Student: A tryptophan, with phenylalanines for company, marks the site on this target, the SEC-C motif-containing protein from Actinomycetes. The binder is a nanobody, numbered sequentially along its chain.

Target sequence, possibly a single domain: MHRGEETAETAVRLMRSRFSAFAVEDEAYLLATWHPATRPERIGFDDGTRWTRLEVVRTEGGGPEDDRGLVEFRAHYLAGTEPGEMHEVSRFVRHDGRWVYVRGKVS

Starting nanobody: QVQLVESGGALVQPGGSLRLSCAASGFIDSVLFLRWYRQAPGKEREWVAGMIVKDSRTSYEDSVKGRFTISRDDARNTVYLQMNSLKPEDTAVYYCNVATFISYWGQGTQVTVSS

How do they meet?

Tutor: The structures and outcomes here are all predictions, with no measured affinities behind them. That tryptophan is the target's W51, part of a hydrophobic pocket that holds F101 from the nanobody's CDR3 loop. The CDR1 loop lies along the target's strands, around Y77, M86 and R103.

Student: What does I102L do in CDR3?

Tutor: It is predicted to weaken binding. The isoleucine rests against the target's F22 and I43, whereas the leucine design cannot be placed reliably. Leucine is just as greasy but branches farther from the backbone, so shape probably matters here.

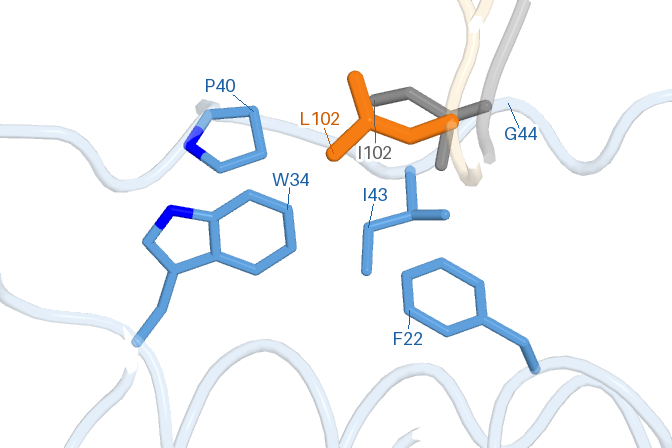
I102L near target F22, W34 and I43, with the old side chain gray, the new one orange and target residues blue. Throughout, dashed lines are the polar contacts of just the one model drawn; the text goes by what most predictions agree on, which may be fewer bonds.

Student: And F101Y?

Tutor: The modelled interface deteriorates. The phenylalanine nestles among the target's F19, F22, W51, F73, A75 and M86. With tyrosine the pose is uncertain, but an added hydroxyl could be costly to bury in such nonpolar surroundings.

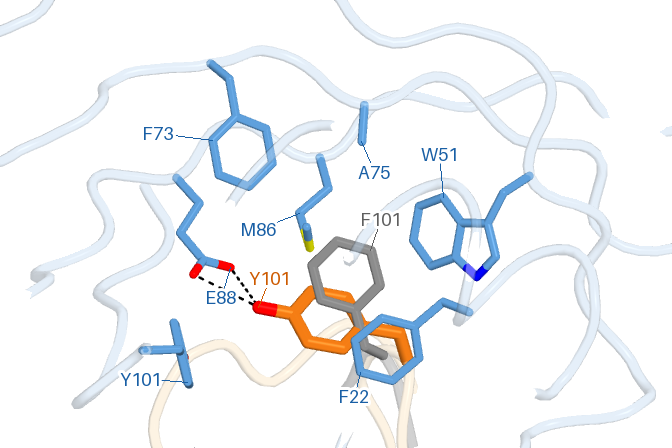
F101Y with target F22, W51, F73 and M86.

Student: How does A99S, also in CDR3, fare?

Tutor: Weaker binding is predicted. The alanine only grazes the target's D46, and serine yields no dependable pose. So faint a contact doesn't explain the loss.

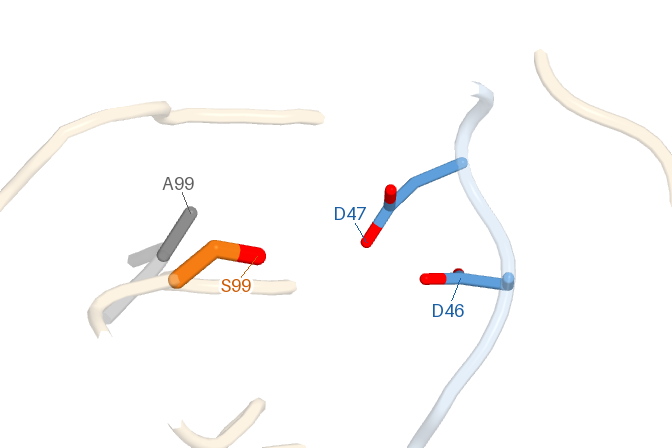
A99S beside target D46 and D47.

Student: What about F101M+S103R?

Tutor: The modelled interface deteriorates, with no trustworthy placement. Methionine removes the ring from the pocket. Arginine replaces a small serine that lies against the target's D46 and hydrogen-bonds to its G44, backbone to backbone. Either change could be responsible.

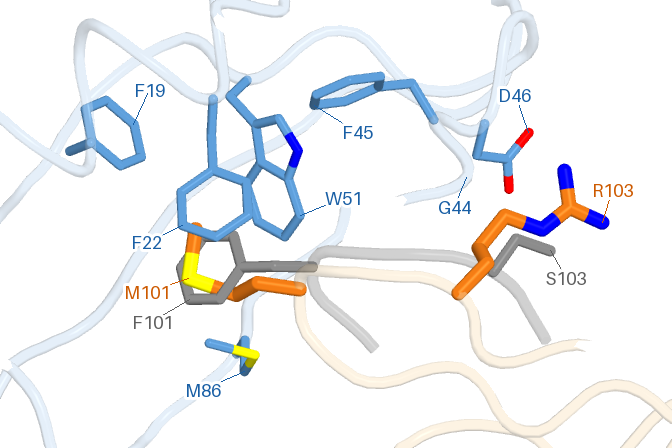
F101M+S103R with target F22, G44, D46 and W51.

Student: And F27L+S103P?

Tutor: This pair is expected to weaken binding, and its pose is unsettled. In CDR1, F27 leans on the target's R103. Proline at binder position 103 has no backbone NH to donate, which might disrupt the pairing with target G44, but the two effects can't be separated.

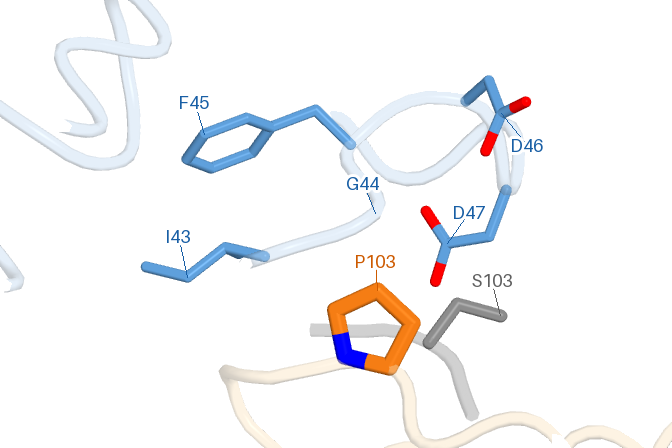
S103P near target G44, F45 and D46.

Student: What happens with F101H?

Tutor: Predicted binding weakens, and no clear pose emerges. Histidine keeps a flat ring, but a smaller, polar one, presumably a poor match for the target's F22, W51 and F73.

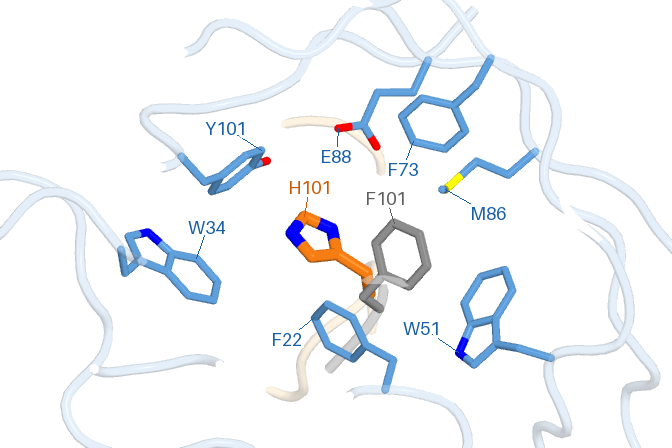
F101H among target F22, W51 and F73.

Student: How about S30F+F33L in CDR1?

Tutor: The modelled interface deteriorates. S30 touches the target's M86 and hydrogen-bonds to its E88, while F33 sits against its Y77. The pair removes a hydroxyl and shifts aromatic bulk along the loop, but without a reliable pose neither change can be singled out.

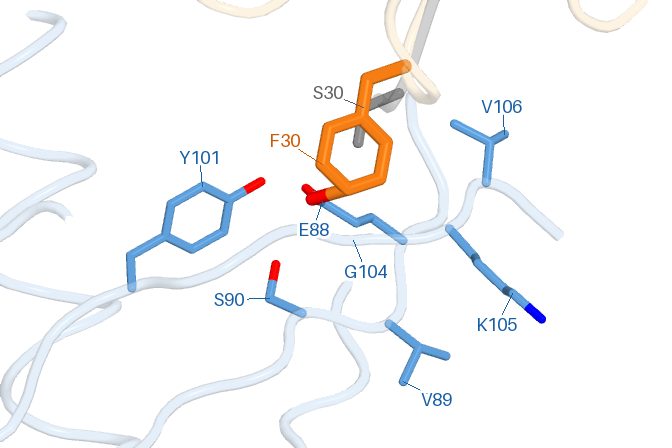
S30F near target E88, G104 and V106.

Student: And F101L?

Tutor: Binding is predicted to weaken, and the placement is doubtful. Leucine is hydrophobic, but it probably cannot cover the pocket's walls as a broad phenyl ring does.

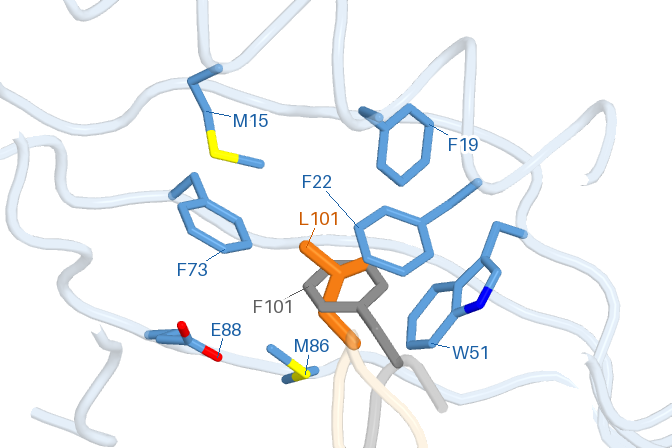
F101L with target F19, F22, W51 and F73.

Student: What comes of F27Y+S30T?

Tutor: The modelled interface improves, making this the best design so far. Y27 keeps the contact with target R103, adds one with G104, and hydrogen-bonds to the backbone of G104 and K105. T30 stays on target M86 but gives up the serine's bond to E88. Elsewhere, the binder's D29 now touches target E88, and its R57 forms a salt bridge with target E82. The new backbone bonds may help, though neither change appears alone. Both carry forward.

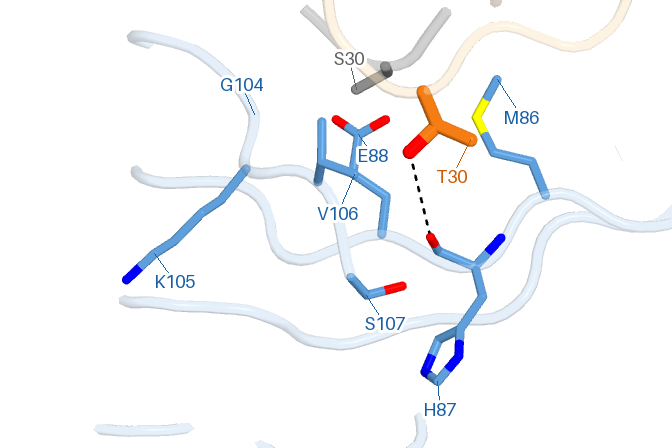
S30T with target M86, E88 and V106.

Student: From there, what does T30H do?

Tutor: It is predicted to weaken binding sharply. Threonine sits against the target's M86, and histidine leaves no convincing pose. Perhaps this spot has too little room for a ring.

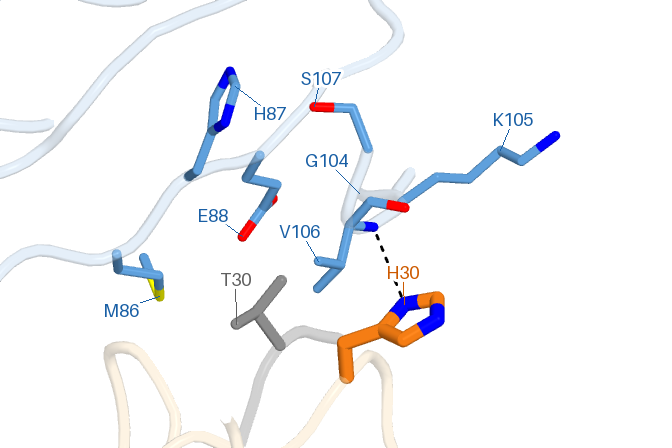
T30H near target M86, E88 and V106.

Student: And L32V+N97P?

Tutor: The modelled interface deteriorates badly, with no reliable placement. In CDR1, L32 contacts the target's Y77 and M86, while N97, at the base of CDR3, only brushes its D46. Valine has less reach and proline could distort the loop, so the cause stays open.

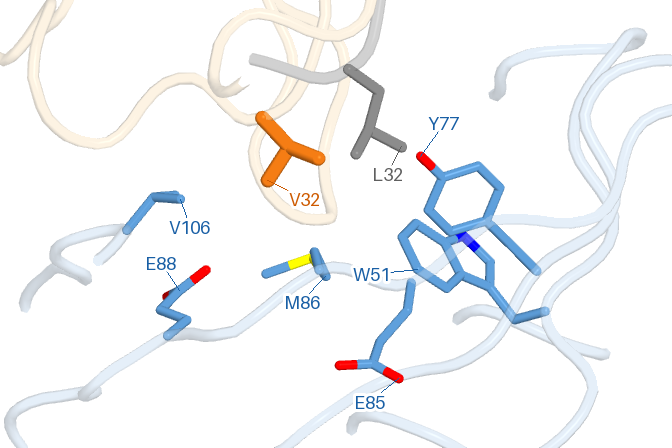
L32V with target W51, Y77 and M86.

Student: How does F101L fare on this background?

Tutor: Much weaker binding is predicted, again without a clear pose. The revised CDR1 apparently cannot make up for taking the ring away from the target's W51 and its neighbors.

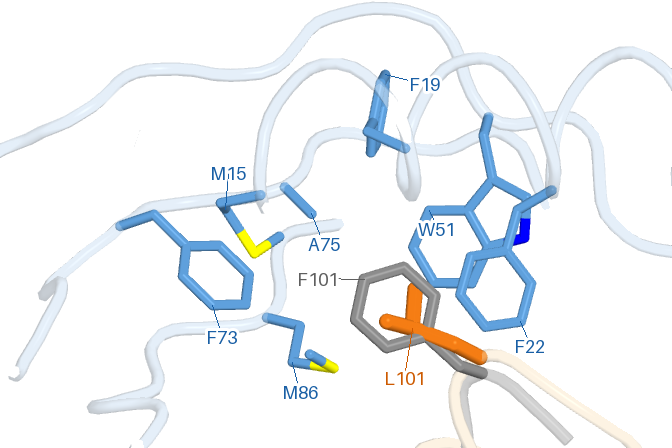
F101L among target F22, W51, F73 and A75.

Student: What about R35Q?

Tutor: The modelled interface deteriorates greatly. R35, at the end of CDR1, forms a salt bridge with the target's D46. Glutamine is shorter and neutral, and its design has no dependable pose, which suggests that the charge pair helps anchor the nanobody.

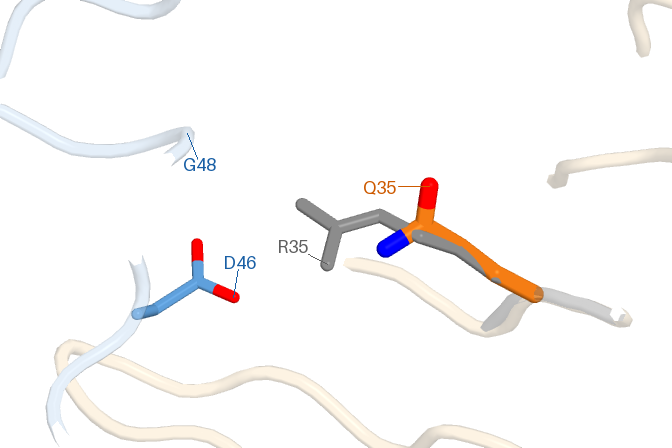
R35Q, laid onto the earlier design's pose, near target D46 and G48.

Student: And F101M by itself?

Tutor: It is predicted to weaken binding. Methionine still touches the target's F19, F22, W51 and M86, but loses F73 and A75, while the binder's I102 picks up target P40. A flexible chain seems to fill the pocket only in part.

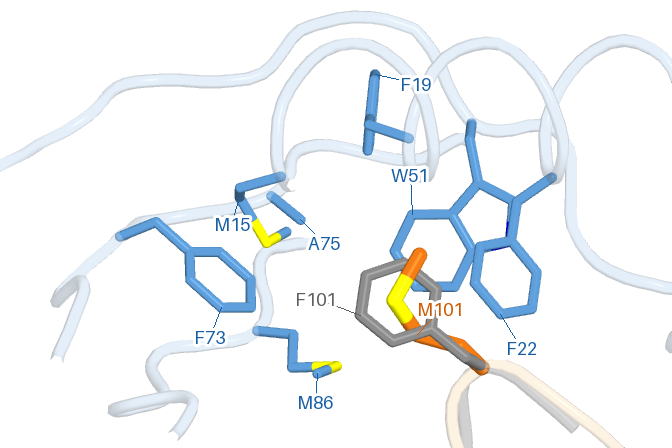
F101M with target F22, W51, F73 and A75.

Student: What does D29S+F101L give?

Tutor: A large deterioration of the modelled interface, and no settled pose. The binder's D29 hydrogen-bonds to the target's Y101 and G104 backbone, though it lies close to the like-charged E88. Serine would remove that repulsion, but F101L alone already does great harm, so D29S can't be judged.

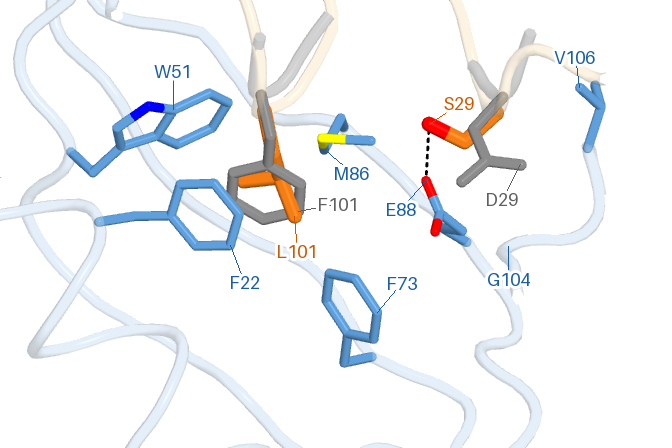
D29S+F101L with target W51, F73, E88 and G104.

Student: How about A99R?

Tutor: Predicted binding weakens steeply. Alanine hardly meets the target's D46, and although arginine offers the opposite charge, no credible pose results. Serine also did worse, so the loop may need a small nonpolar residue here, but the contacts don't show why.

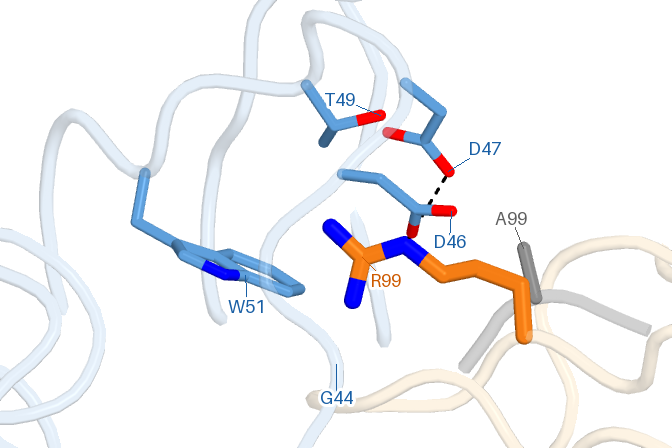
A99R near target D46, D47 and W51.

Student: And T100G in CDR3?

Tutor: The modelled interface improves, and the glycine stays in the best design so far. Threonine only skims the target's W51 and M86, and glycine skims D46 and W51. The binder's T30 gains target V106, D29 no longer sits close to the charge of target E88, and Y27 loses its packing on target G104 and its bond to K105. Glycine's backbone freedom may let the loops settle more comfortably.

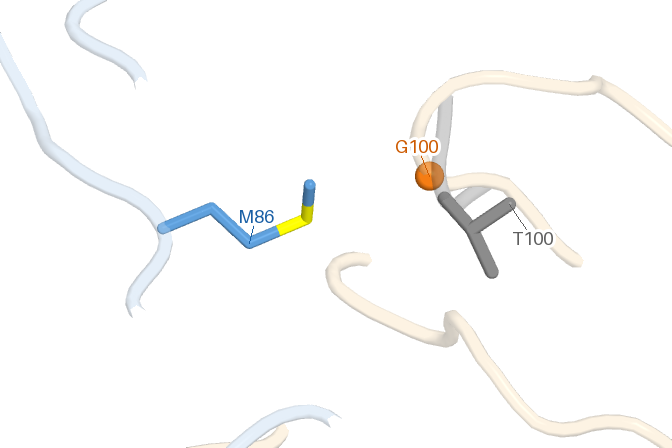
T100G beside target M86.

Student: What does L32N do?

Tutor: It is predicted to strengthen binding greatly, and it is kept. Leucine touches the target's Y77 and M86, whereas asparagine touches M86 and V106. The binder's F101 now reaches target M15, and D29 gains target K105, though D29 loses its bond to G104 and T30 leaves V106. A smaller, polar residue may let the ring seat more fully, but the contacts only partly explain so large a gain.

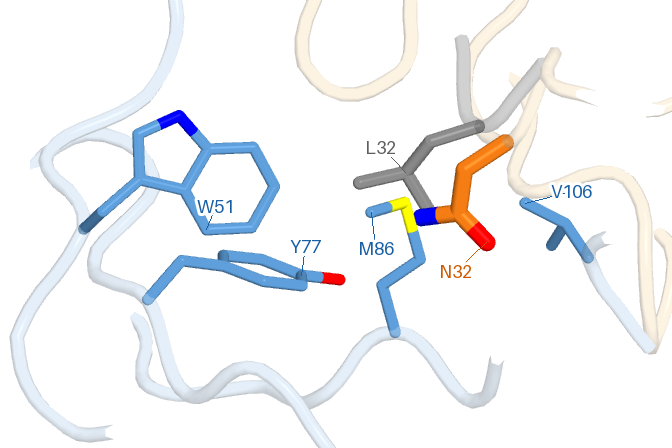
L32N with target Y77, M86 and V106.

Student: And F101Y in this setting?

Tutor: The modelled interface deteriorates severely. Tyrosine keeps the target's F19, F22, W51 and M86 but loses M15, F73 and A75. Although the binder's T30 regains target V106, Q1 leaves target P40, and D29 loses both K105 and its backbone bond with V106. The hydroxyl probably keeps the ring from entering fully, unsettling distant contacts.

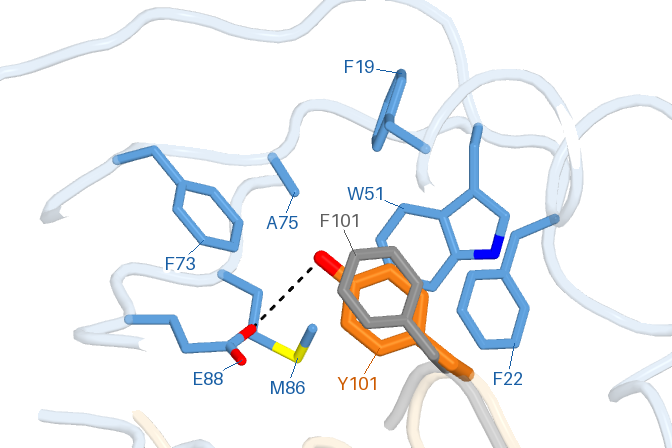
F101Y among target F22, W51, F73 and A75.

Student: Which design is best overall?

Tutor: The one carrying F27Y+S30T+L32N+T100G. Its modelled interface is confidently placed and far improved over the start.

Its sequence: QVQLVESGGALVQPGGSLRLSCAASGYIDTVNFLRWYRQAPGKEREWVAGMIVKDSRTSYEDSVKGRFTISRDDARNTVYLQMNSLKPEDTAVYYCNVAGFISYWGQGTQVTVSS

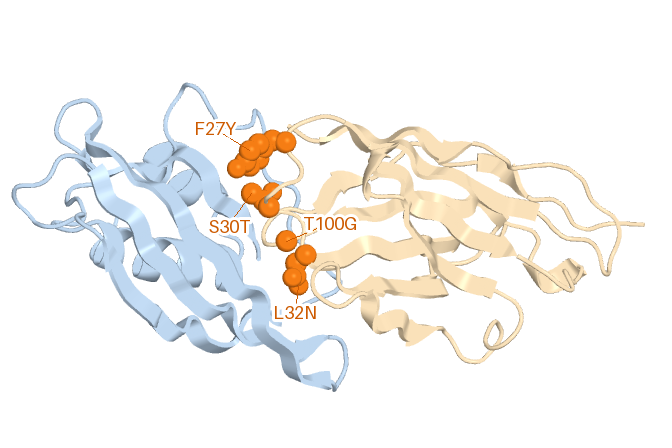
The final complex, target pale blue and binder pale orange, with side chains that differ from the start as orange spheres.

Student: So what does this target want from a binder?

Tutor: The predictions favor phenylalanine at binder position 101, filling the pocket of target M15, F19, F22, W51, F73, A75 and M86. Around it they favor a small A99, a flexible G100, and a beta-branched I102 against target F22, W34 and I43. The binder's S103 pairs with the backbone of target G44, and a positive R35 meets target D46.

In CDR1, they favor a polar N32 against target M86 and V106, and Y27 together with a compact T30 near target G104. The binder's D29 bonds to the backbone of target V106 and its F33 lies on target T49 and Y77, though neither is changed alone.

They disfavor tyrosine, histidine, leucine or methionine at binder position 101, leucine at 102, serine or arginine at 99, histidine at 30, and a neutral glutamine at 35.